User: Which surface of this acylphosphatase from Gammaproteobacteria does the 94-residue minibinder cover?

Target: MLGRVTGKVQGVWFRRFVAQGAISSGVTGYARNLPDGSVEVALMGAPEQVREVQQRVEQGPPNSRVDTVSWEVGEREEIFDGFQVL

Starting binder: SNELEKELKGLSKKEVKKIAEKTFDKMVEAALKDVEKLLKEGEKLNENSFFNIMAKNLAGIDVDVFAKYGGLDMDEVFDKYWDIALAEFKKILQ

Backbone model:
Amino acid sequence: MLGRVTGKVQGVWFRRFVAQGAISSGVTGYARNLPDGSVEVALMGAPEQVREVQQRVEQGPPNSRVDTVSWEVGEREEIFDGFQVL
Amino acid sequence: SNELEKELKGLSKKEVKKIAEKTFDKMVEAALKDVEKLLKEGEKLNENSFFNIMAKNLAGIDVDVFAKYGGLDMDEVFDKYWDIALAEFKKILQ
């Protein structure tokens, strides 16, 4: 699952917030700051656990403001070791 | 928020960075005190529980003002203090 998050989502510990939820749920992937101020999120795991992390992404940490989240089903052959903050 | 901005506005970036360090040190101390209190109450805590405790304590800090006047990448600052705090949290659990 690949997501694009807009709003006040950089400089507010957003990527780490997502990473801790993903690690707790056994979801792998990454959260990456993009040059336009958005965050790209890749989630790999069991459907139920991915959905839990998606809800966490849509919530965001206390200092953030999540304006939009778009999700896209993506197939990734590449296996991530844990969850990366990029 | 308005009070912190007034305090920082006339200071150098170096002075602002020192104030930020004191503020985040106190935030980590508060989070660790919350941990000790919860453990005494019988709560079971893990790394994710501790992250949530830290995030709640962070919410009371106007991070935008520090970024603005200190020229700071607040994600880097947060991750630094997370590493410090996590090490202390693990000592408490062991």

Advisor: It covers the target's loop from K8 to W13, the adjoining helix bearing R15, R16, F17, Q20 and S24, and a second loop around P62. Binder helices 3 and 5 make most of the contacts. Every structure and binding outcome here is a computer prediction, not a measurement.

User: The opening round mutates the binder's K56, in helix 3, which has no steady target contact. Does K56M improve recognition?

Advisor: No, predicted recognition is unaffected, and the starting design remains the running best. Methionine only grazes target P62, which binder A55 now packs against. Position 56 seems too peripheral to matter much.

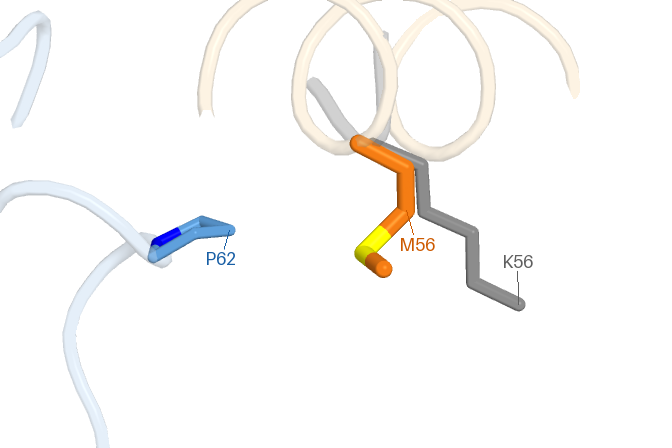
K56M near target P62, with the old side chain gray, the new one orange and target residues blue, as in all the close-ups. Here and below, any dashes link polar atoms that lie close in one sampled model; a bond that most other predictions lack is treated as absent in the text.

User: Binder D75, in helix 5, hydrogen-bonds to the backbone of target G11, V12 and W13, packs on G11 and forms a salt bridge with R15. Is D75M favourable or unfavourable?

Advisor: Unfavourable in the prediction, so aspartate stays. The variant has no reliable pose. A carboxylate can accept hydrogen bonds from backbone NH groups while pairing with arginine, and methionine probably replaces neither role.

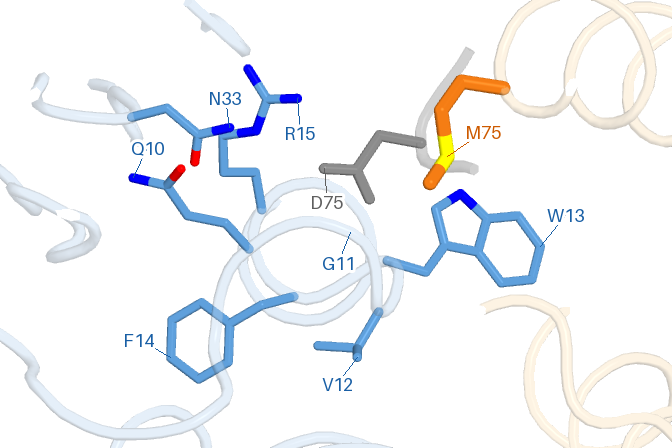
D75M overlaid on the earlier pose, with target Q10 to R15 and N33.

User: Binder N52, in helix 3, just brushes target R56. Is N52Q going to bind worse?

Advisor: No, it is predicted to bind about equally and is not kept. Glutamine also just brushes R56, while binder A55 packs on target P62. The longer amide apparently finds no useful partner.

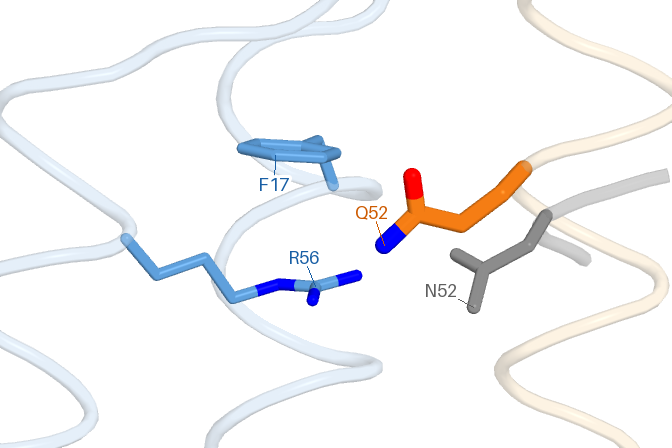
N52Q with target F17 and R56.

User: Binder A55, in helix 3, lightly touches target W13 and P62. Would A55L be preferred over the running best?

Advisor: Yes, it is predicted to bind better and becomes the running best. Leucine packs against target F17, although binder M54 loses its contact with target W13, and binder A59 with target P62. The larger hydrophobic side chain probably covers aromatic surface that alanine cannot reach.

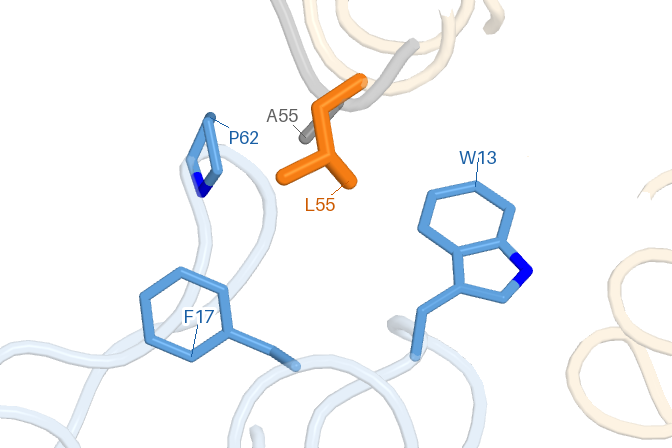
A55L with target W13, F17 and P62.

User: Binder D64, in helix 4, forms a salt bridge with target K8. Does D64Y improve recognition?

Advisor: No, modelled recognition is about the same, so D64 stays. Tyrosine packs against K8 instead. Binder N48, A59 and M74 also pick up contacts with target S24, P62 and G11, respectively. Packing may compensate for the lost charge pair.

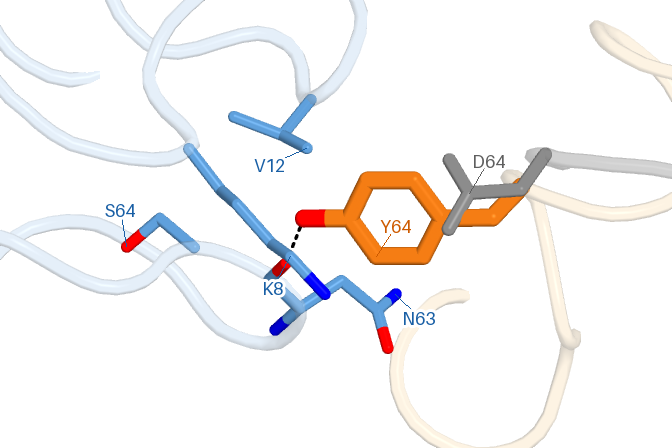
D64Y with target K8, V12, N63 and S64.

User: Binder L58, in helix 3, rests against target W13. Is L58W favourable or unfavourable?

Advisor: Neither; it looks neutral in the prediction and is not adopted. Residue 58 trades that packing for a backbone hydrogen bond to target N63, and binder A59 regains target P62. These changes may roughly cancel.

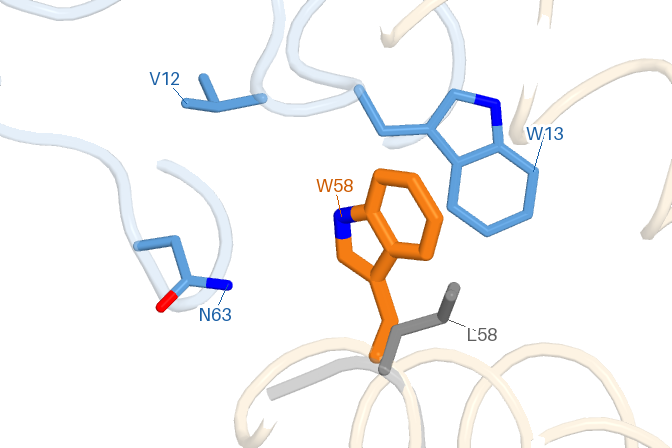
L58W with target V12, W13 and N63.

User: Binder I61 sits in a loop and barely reaches target N63. Will I61T bind worse?

Advisor: No, about equally by prediction, and the running best is unchanged. Threonine touches N63 just as lightly, suggesting that this side chain contributes little. Binder N48, A59 and M74 gain the same contacts as with D64Y, again without a net benefit.

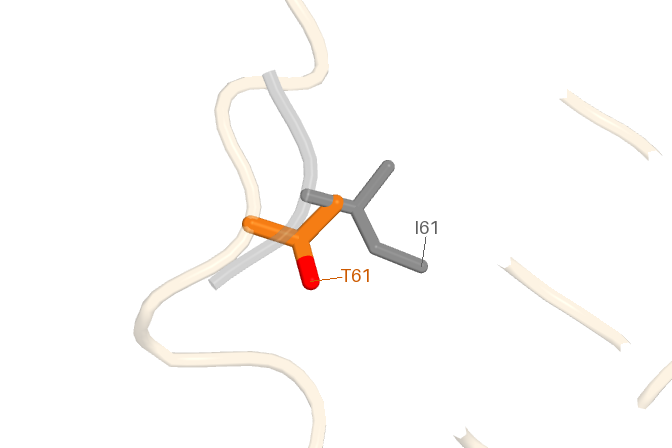
I61T, with no target residue close enough to be drawn.

User: Back to binder D75, which holds the target's G11 to W13 backbone and R15. Would D75S be preferred over the running best?

Advisor: No, the running best is predicted to bind better and stays. No dependable pose emerges for the variant. Serine can hydrogen-bond, but it is shorter and uncharged, so polarity alone appears insufficient here.

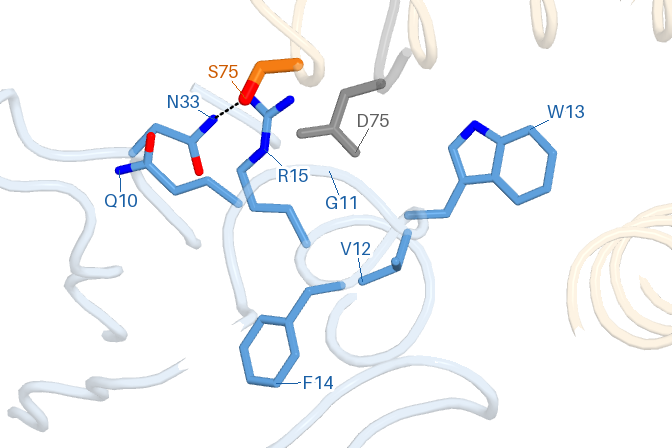
D75S with target Q10 to R15 and N33.

User: In the running best, binder M74 in helix 5 makes a backbone hydrogen bond to target W13. Does M74E improve recognition?

Advisor: No, predicted recognition worsens, so M74 is retained. Glutamate bonds to the W13 backbone and pairs with target R15, and new polar contacts form with target R16, Q20 and N63. However, binder D75 loses its hold on target G11, and binder D64 its bridge to target K8. A second carboxylate may compete with D75 for the same site.

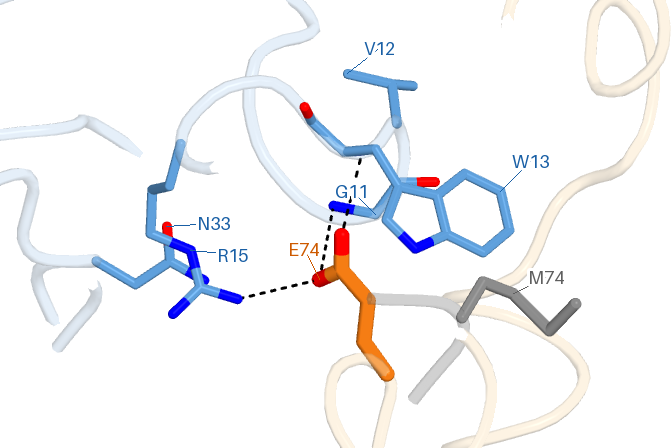
M74E with target G11, V12, W13, R15 and N33.

User: Binder M54, in helix 3, now has no steady target contact. Is M54F favourable or unfavourable?

Advisor: Favourable in the prediction, and it joins A55L in the running best. Phenylalanine packs on target W13 and binder A59 returns to target P62, though binder D75 loses its bond to target V12. A rigid ring plausibly meets the tryptophan more steadily than flexible methionine does.

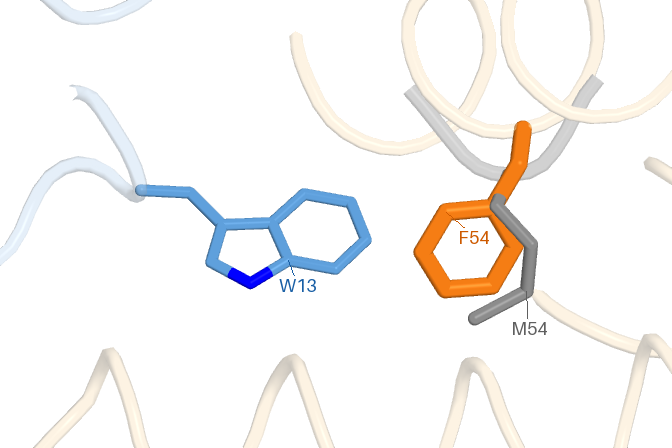
M54F with target W13.

User: Binder D75 still bonds to the backbone of target G11 and W13, packs on G11 and pairs with R15. Is D75L going to bind worse?

Advisor: Yes, far worse by prediction, and it is dropped. Its pose is uncertain. Leucine branches like aspartate but is nonpolar, so it would probably leave the target's backbone donors and arginine without a partner.

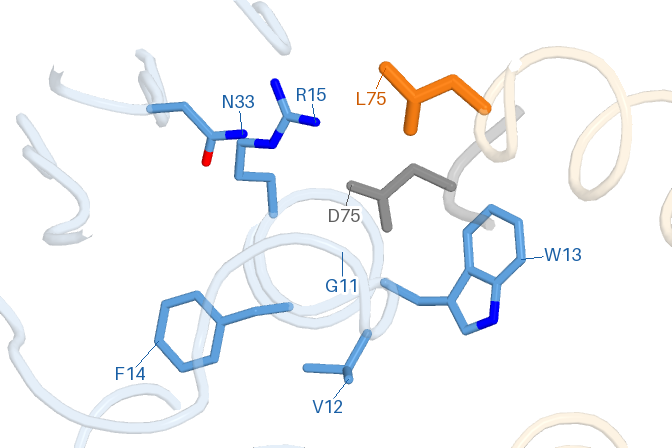
D75L with target G11 to R15 and N33.

User: Binder D64 still pairs with target K8. Would D64H be preferred over the running best?

Advisor: No, the running best is predicted to bind far better and stays. Histidine makes no steady contact, and the pose shifts. Binder F51 and F54 leave target W13 and binder A59 leaves target P62, while binder E47, L55 and D75 gain contacts with target Q20, P62 and R16, respectively. Tyrosine was tolerated in an earlier design, so lost charge alone is an unlikely explanation. Losing touch with K8 altogether may matter more.

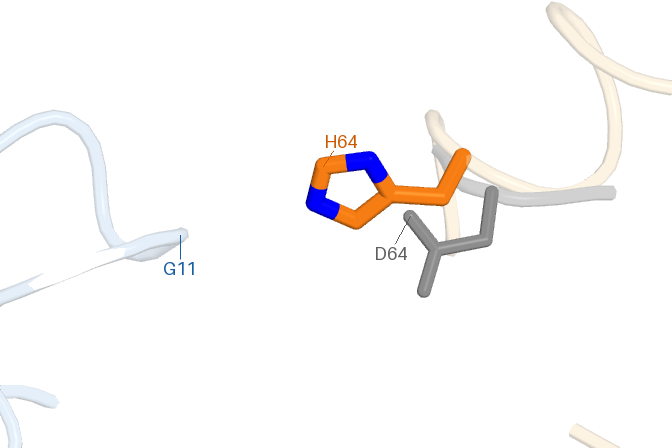
D64H with target G11, the old binder overlaid on the new pose.

User: Binder F51, in helix 3, packs against target W13, R16, F17 and Q20. Does F51W improve recognition?

Advisor: No, predicted recognition worsens sharply, so F51 stays. Tryptophan touches the same residues, and binder L55 adds target P62, so the contacts do not explain the drop. The larger ring may simply fit less well.

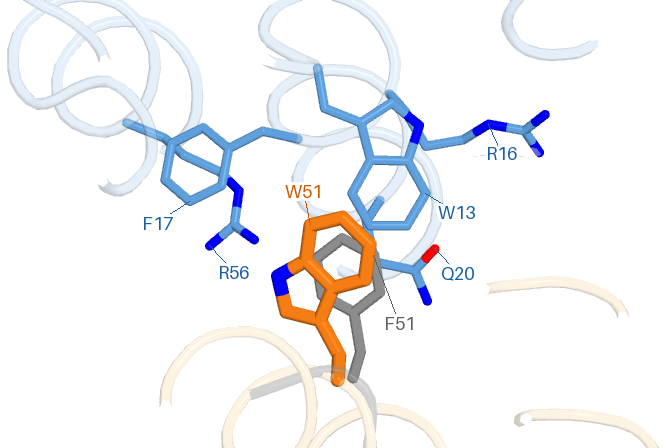
F51W with target W13, R16, F17, Q20 and R56.

User: Binder F78, in helix 5, lies against target V12 and W13. Is F78I favourable or unfavourable?

Advisor: Strongly favourable in the prediction, and it is carried forward with A55L and M54F. Isoleucine packs on W13 but not V12, while binder D75 recovers its bond to the V12 backbone. The smaller side chain may let the target loop settle against D75, though that modest change may not account for so large a gain.

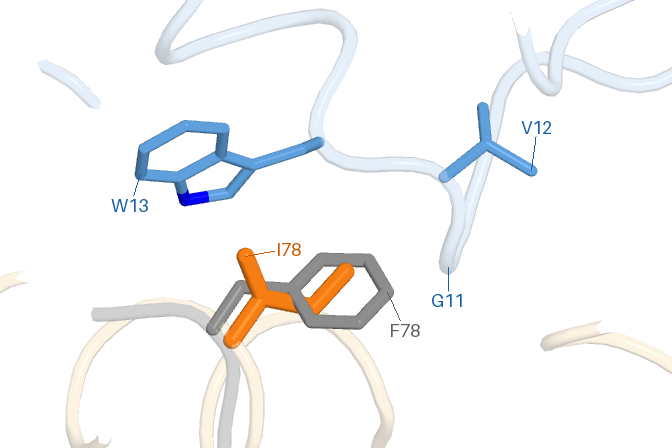
F78I with target G11, V12 and W13.

User: Binder E47, in helix 3, makes no lasting target contact. Will E47H bind worse?

Advisor: No, it is expected to bind about equally, and E47 stays. Histidine makes no lasting contact either, although binder N48 gains a hydrogen bond to target S24. Position 47 probably lies outside the working interface.

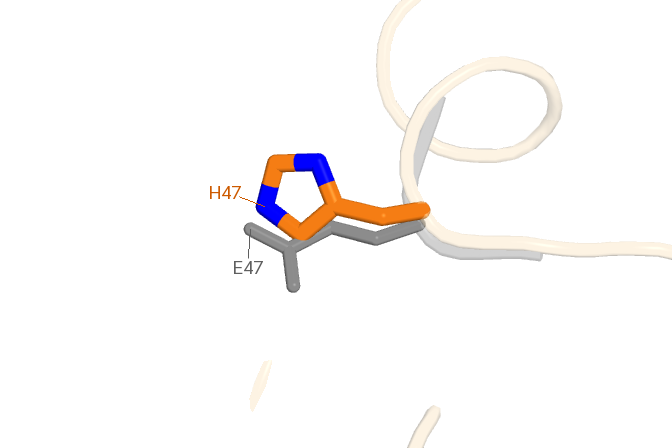
E47H, with no target residue close enough to be drawn.

User: Binder D75 again bonds to the backbone of target G11, V12 and W13, packs on G11 and pairs with R15. Would D75F be preferred over the running best?

Advisor: No, the running best is predicted to bind far better and is kept. The variant cannot be placed with confidence. Like the other replacements, phenylalanine lacks the carboxylate this site seems to need, and it adds bulk.

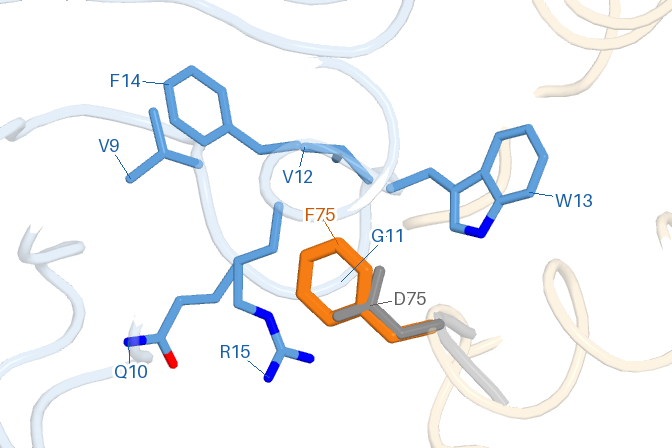
D75F overlaid on the earlier pose, with target V9 to R15.

User: Which design is best overall?

Advisor: The one combining M54F, A55L and F78I. It is predicted to bind far better than the start, with a confidently modelled interface.

Final binder: SNELEKELKGLSKKEVKKIAEKTFDKMVEAALKDVEKLLKEGEKLNENSFFNIFLKNLAGIDVDVFAKYGGLDMDEVIDKYWDIALAEFKKILQ

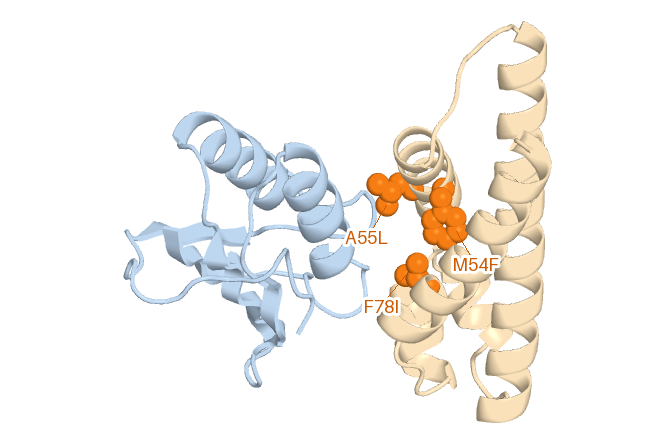
The final complex, with the target pale blue, the binder pale orange and the side chains that differ from the start as orange spheres.

User: What does this target want from a binder?

Advisor: The predictions favour aspartate at binder position 75, facing the target's G11 to W13 backbone and R15. Methionine, serine, leucine and phenylalanine all fare worse there, as does a neighbouring glutamate at 74.

They also favour well-sized hydrophobic side chains around target W13 and F17: phenylalanine at binder positions 51 and 54, leucine at 55 and isoleucine at 78. Extra bulk appears to help at 54 and 55, but tryptophan at 51 and phenylalanine at 78 are best avoided. Binder W82 also packs on target W13, and binder D79 bonds to W13 and pairs with target R16, though neither is tested by mutation.

At the edge, the predictions favour keeping binder position 64 in contact with target K8, through aspartate or tyrosine rather than histidine. The mutations tried at binder positions 47, 52, 56, 58 and 61 make little predicted difference.